# Side-chain replacements in a minibinder against an Acidihalobacter HotDog protein

The starting design is a helical, 94-residue minibinder that lays its third helix and a long loop against a HotDog ACOT-type domain-containing protein from Acidihalobacter.

Target sequence: MRSAPGLLGGVEPVLRVPVRADKAQERGEIGNLFGGWLMAQIDIAGGIVAVLRSRGPAVTAAVEQLAFLVPVRVWDVLSVYADLLDIGRTSMRIRVEAYVHRNPQAPEFIRVAEATLTYVAVDAAGEPRPVRDENAARHSAPAAAMLD

Starting binder sequence: SELVEELLKVFEKQGGGLPISYDTKDAKKIAGSEENTKKLQKALDKMFKYNTKNFDKMTAKEAFEKLEELLKEAGLSDEIIKKFMKYQIKKMEQ

The predicted pose of the binder on its target:
Amino acid sequence: MRSAPGLLGGVEPVLRVPVRADKAQERGEIGNLFGGWLMAQIDIAGGIVAVLRSRGPAVTAAVEQLAFLVPVRVWDVLSVYADLLDIGRTSMRIRVEAYVHRNPQAPEFIRVAEATLTYVAVDAAGEPRPVRDENAARHSAPAAAMLD
Amino acid sequence: SELVEELLKVFEKQGGGLPISYDTKDAKKIAGSEENTKKLQKALDKMFKYNTKNFDKMTAKEAFEKLEELLKEAGLSDEIIKKFMKYQIKKMEQ
């Protein structure tokens, strides 16, 4: 069995979901070229870290690196890990790694994708805001806008 | 386009399991200049954001076509677009 992920070893994944038939075979075609569903899970995981760390809304600004290493299969259990690499004034560089647990008889924990993304903290108007604002709770967008 | 069809054939041969990869370090090698690197990066950032919102509404062919459209809209020459697509084919075949 392969070891736990090195980037976030011992830490809970940001999200864990099963790969279902409808996600792997959606539209009855060979999968999406850009790994659509998996890419969305990666973005969600990075966004969760960005929102929690900046205590407010954040948007994806850039993709520094994105690699899909091994195909996912129906019945894989996907675990996505994310960690903050750097914080700028309004930006957050976040490393994301996705793994699957595949074979129940000889379980493998397989890295299937990795990315480095940049998120920007934004205010209610969608303008960049400081990540580390001492009064973030007072100046943040209303809760509904933050989680839309 | 002929590039889109070539990419689709390789993608289909592999069962559609390895989507396009991207690394900023490789972008500089493909683009050949800082100006073209910025254009390529801009197109890829847009494609990422578009794909995460629209993946359940696109076929693989439609996704390839959107990528080609974004690369052209960013102002990349046909030569750079061809190099990028050929690079992706090599990555898929590995």

On binder helix 3, F48 nestles among target M39, D43, T60, V63, L66 and L117, while N51, T52 and nearby F55 cover the target's surface from F34 to A40. Binder Y22 and T24 form backbone hydrogen bonds with target strand residues L66 and E64.

All structures and outcomes here are predictions, with no measurements behind them. Each mutant is built on and compared with the template, the best design up to that point.

## 1. N51F and M58I

The calculation favors this pair, which becomes the template. Binder N51 lies against target F34 and M39, and the phenylalanine keeps the M39 contact. Loop position 58 only grazes target N32 before and after. A nonpolar ring plausibly suits this greasy patch better than an amide, though neither replacement is tested alone.

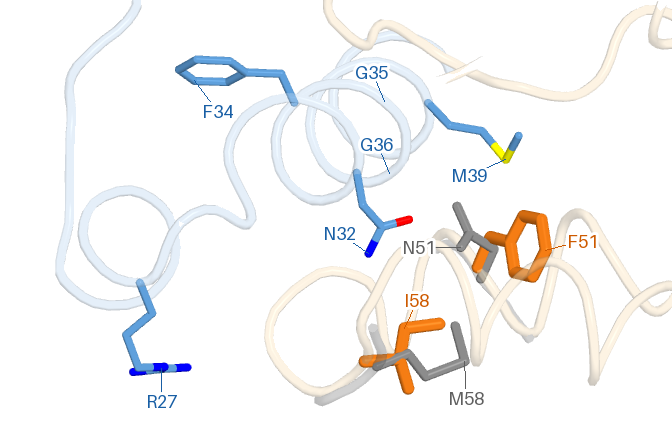
N51F and M58I near target N32, F34 and M39, with old side chains gray, new ones orange and target residues blue. Each close-up shows one of several predicted models, with close polar atoms joined by dashes; only those that persist from model to model count as bonds in the text.

## 2. L18S, Y22F and F55Y

This mutant is favored, and all three loop replacements carry forward. Binder S18 gives up leucine's contact with target F68. Binder F22 keeps the backbone bond to target L66 and now meets E64, while Y55 covers target G36, W37 and A40 as phenylalanine does. Binder F51 and A63 also settle against target F34, so the gain may be partly indirect.

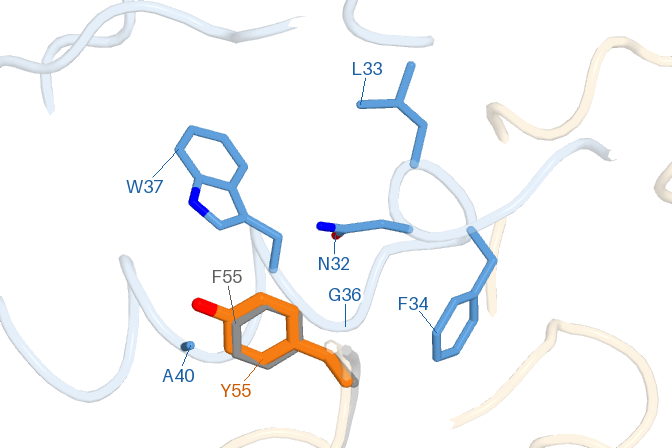
F55Y beside target G36, W37 and A40.

## 3. E12P and T52D

The calculation strongly disfavors these replacements. Binder T52 rests on target M39 and A40, whereas aspartate leaves M39 and approaches target D43, where like charges probably repel. Binder P12 reaches target P71, but proline may also disturb helix 1.

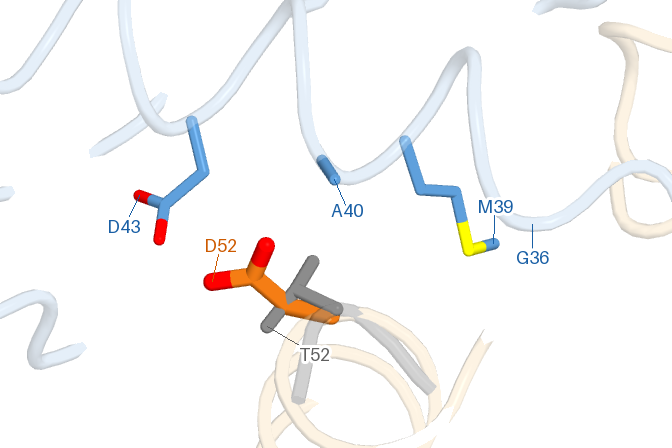
T52D beside target M39, A40 and D43.

## 4. E12R, D45M and F48H

This combination is heavily disfavored. Binder H48 loses phenylalanine's contacts with target D43, T60, L66 and L117, suggesting that a smaller, polar ring fills the pocket poorly. Binder M45 spreads over target T60 to A62, but the hydrogen bonds from binder D45 and Q41 to the target V63 backbone disappear. A salt bridge from binder R12 to target E29 does not compensate.

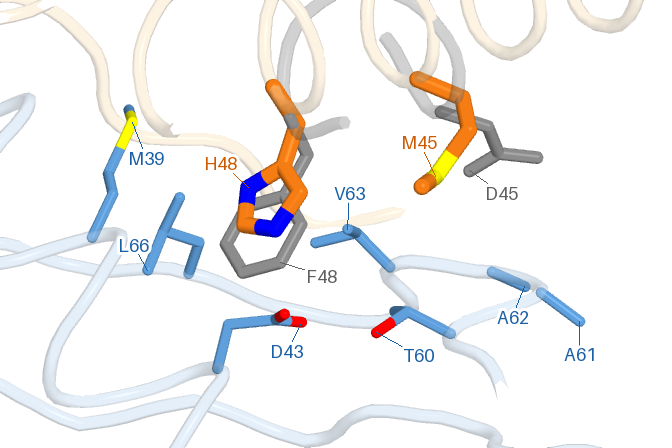
F48H and D45M among target M39, T60, A62 and V63.

## 5. D23V and F51Y

The pair is strongly disfavored by the calculation. Binder Y51 hydrogen-bonds to target N32 but leaves F34, and binder V23 loses aspartate's contact with target Q65. The binder also moves on the target, pulling its A63 off target F34. Accommodating the added hydroxyl may cost nonpolar packing, although the loop replacement could also be responsible.

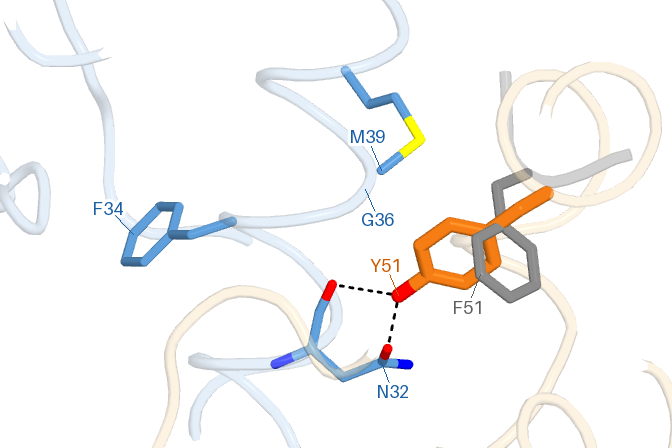
F51Y near target N32, F34, G36 and M39.

## 6. E12M and F48W

The calculation has no clear preference, so the template stays. Binder W48 retains phenylalanine's neighbors, adds target I42 and V63, and hydrogen-bonds to target D43. Binder M12 loses a glancing contact with target I30. The pocket seems to accept a larger aromatic ring, but the added contacts bring no net gain in this pair.

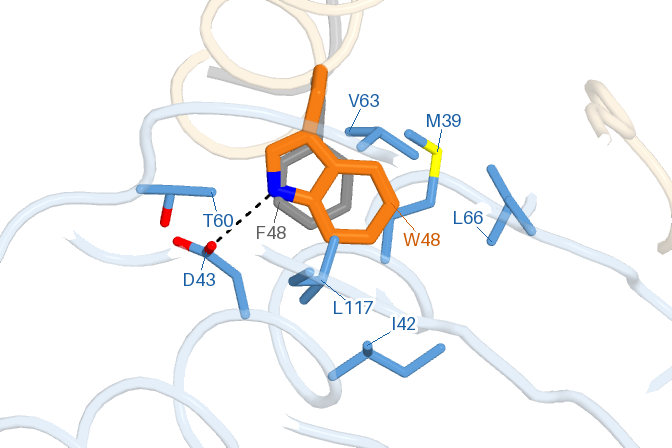
F48W among target M39, I42, D43, V63 and L117.

## 7. E12K, S18D and F51K

This mutant is disfavored by a wide margin. Binder K51 still lies against target F34 and M39, but brings a charge to a nonpolar patch, a likely penalty. Binder K12 has no lasting contact, and D18 merely brushes target F34. The backbone bond between binder T24 and target E64 is also lost.

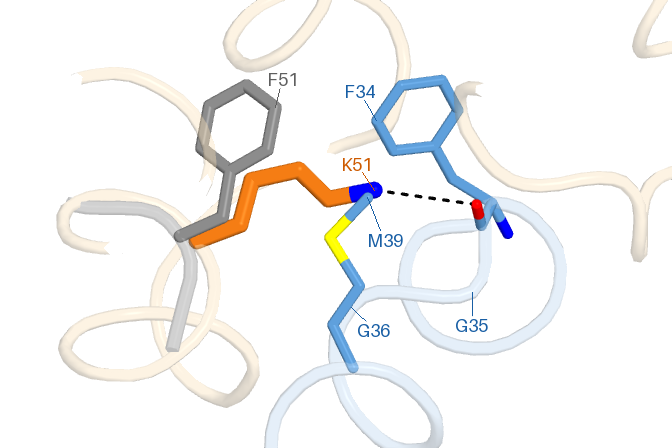
F51K beside target F34 and M39.

## 8. T52G and Y55F

The calculation disfavors this pair. Binder F55 keeps tyrosine's contacts, while G52 only skims target M39 and A40, where threonine sits firmly. Glycine may leave a gap and loosen helix 3, though a contribution from the lost tyrosine hydroxyl cannot be excluded.

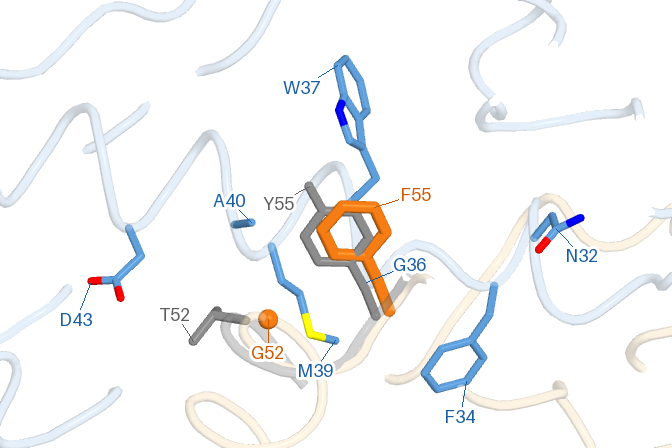
Y55F and T52G near target G36, W37, M39 and A40.

## 9. I20A and D23P

These loop replacements are strongly disfavored. Binder I20 touches the target only lightly, and alanine no longer reaches target M39. Binder P23 loses the contact with target Q65, and neighboring T24 loses its backbone bond to target E64. Proline's restricted geometry may spoil the pairing with the target strand.

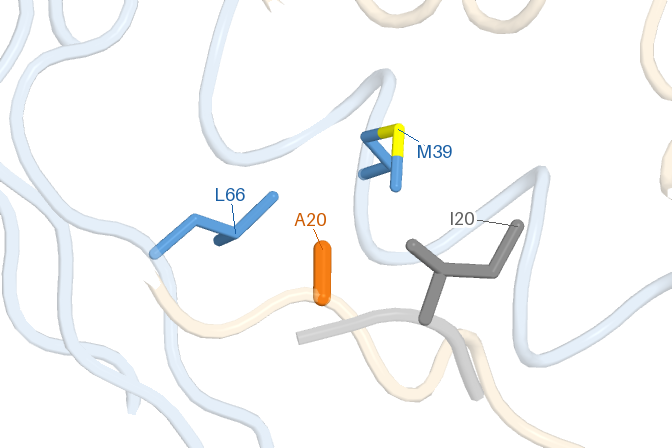
I20A near target M39 and L66.

## 10. D23Q, T52M and A60M

The calculation heavily disfavors this mutant. Binder Q23 keeps the contact with target Q65, M52 extends to target D43, and M60 on helix 4 loses alanine's contact with target F34. The binder changes position, drawing its F51 and A63 away from target F34 too. Extra bulk at 52 or 60 may pry this region open.

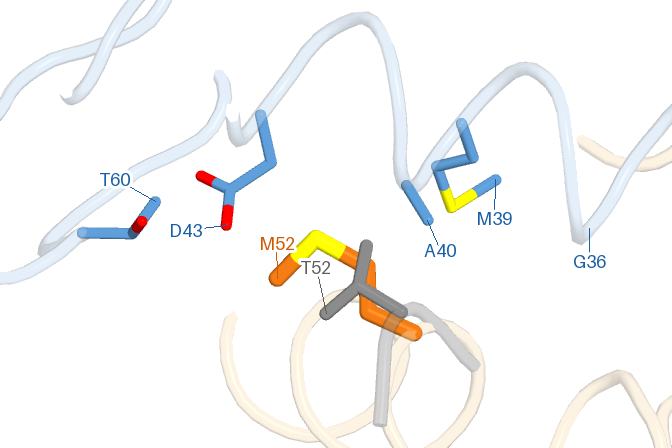
T52M beside target M39, A40 and D43.

## 11. P19L and Y55V

This pair is disfavored. Binder L19 keeps proline's contact with target G35 but loses F68. Binder V55 still meets target G36, W37 and A40, though it probably covers them less fully than an aromatic ring.

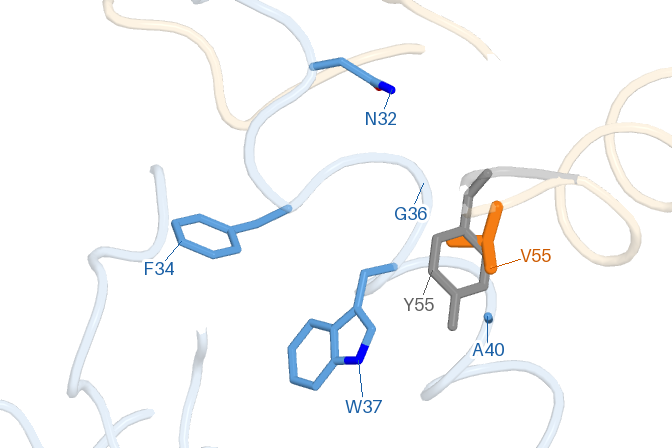
Y55V beside target G36, W37 and A40.

## 12. P19L and D45Y

Neither favored nor disfavored, this mutant leaves the template unchanged. Here binder L19 retains target G35 and F68 and adds M39. Binder Y45 hydrogen-bonds to the target backbone at T60, perhaps offsetting the bonds that binder D45 and Q41 lose at target V63. Since P19L is tolerated here, Y55V is the likelier liability in mutant 11.

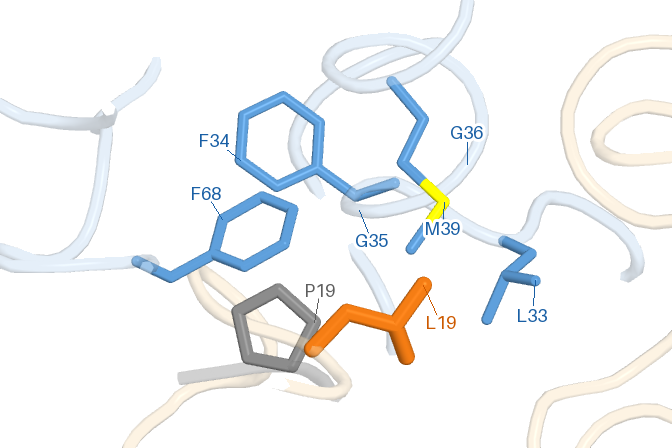
P19L near target G35, M39 and F68.

## 13. K49R, Y55N and A60F

The calculation disfavors this set. Binder R49 loses lysine's contact with target A61, while F60 meets target F34 as alanine does. Binder N55 keeps tyrosine's neighbors and adds a backbone bond to target W37. The contacts offer no clear explanation, although lost aromatic surface at 55 would fit mutant 11.

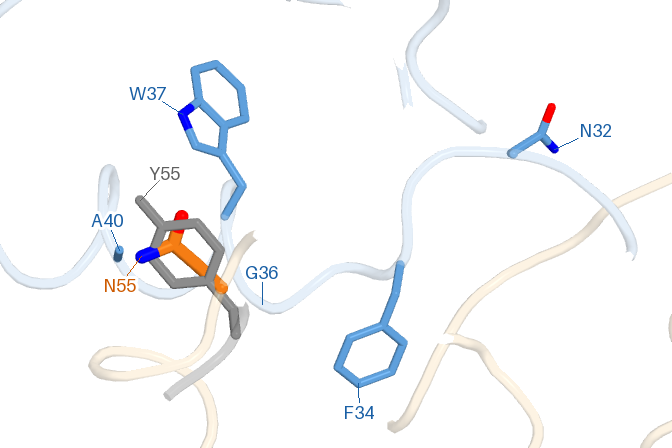
Y55N beside target G36, W37 and A40.

## 14. A27V and T52A

Favored by the calculation, this mutant becomes the template. Binder A52 preserves the contacts with target M39 and A40, and position 27 on helix 2 has no stable target contact before or after. Binder F22 closes onto target V63 and L66, and binder F48 onto V63, but disfavored mutants show these contacts too. Alanine's compactness and preference for helices may help, as might V27 acting within the binder.

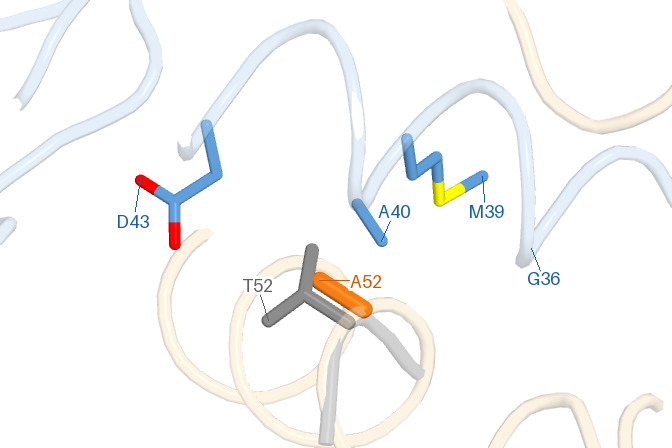
T52A beside target G36, M39 and A40.

## 15. V27L and F51N

The calculation disfavors the pair. Binder L27, like valine, stays out of the interface. Binder N51 hydrogen-bonds to target N32 and keeps M39 but loses F34. New hydrogen bonds from binder T24 and K49 to the target backbone do not compensate. Together with mutant 1, this suggests a preference for phenylalanine at 51.

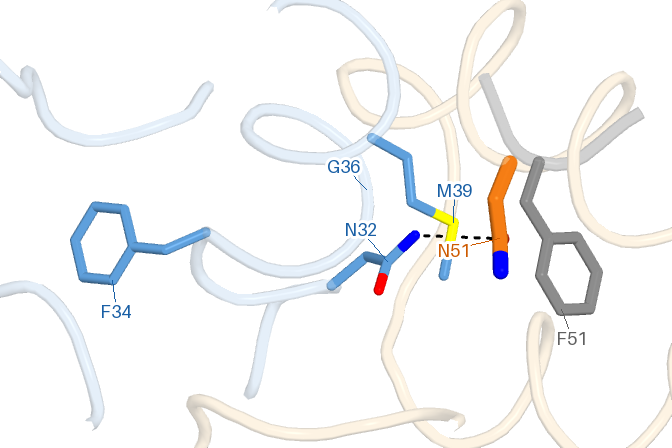
F51N near target N32, F34 and M39.

## The final design

Mutant 14 is the best overall and is strongly favored over the start, with a confidently predicted interface. It carries L18S, Y22F, A27V, N51F, T52A, F55Y and M58I.

Final binder sequence: SELVEELLKVFEKQGGGSPISFDTKDVKKIAGSEENTKKLQKALDKMFKYFAKNYDKITAKEAFEKLEELLKEAGLSDEIIKKFMKYQIKKMEQ

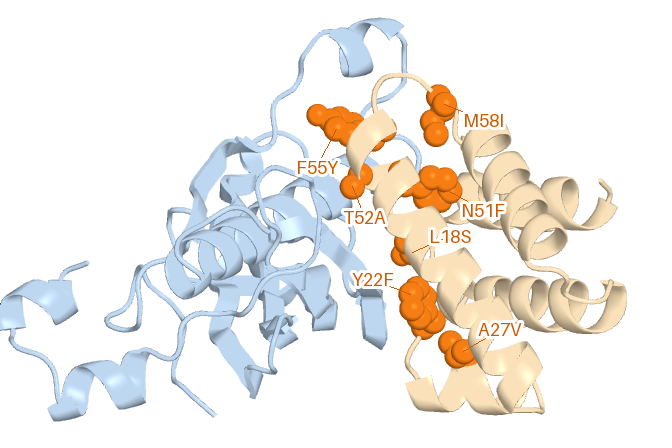
The final complex, with the target pale blue, the binder pale orange and side chains that differ from the start as orange spheres.

## What this target wants

Because replacements always come in groups, preferences at single positions are inferences. The predictions favor a largely nonpolar binder face: phenylalanine or tryptophan at 48 between the target's helix and strands, phenylalanine at 51 against target F34 and M39, a small side chain such as alanine at 52, and an aromatic ring at 55 over target G36, W37 and A40. They also favor keeping binder 22 and 24 paired with the target backbone at L66 and E64, and a side chain at 45 that can hydrogen-bond to the target backbone.

Designs predicted to bind less well carry histidine at 48, a charged or hydrogen-bonding side chain at 51, aspartate, methionine or glycine at 52, a small nonaromatic residue at 55, or a replacement for binder D23 beside target Q65.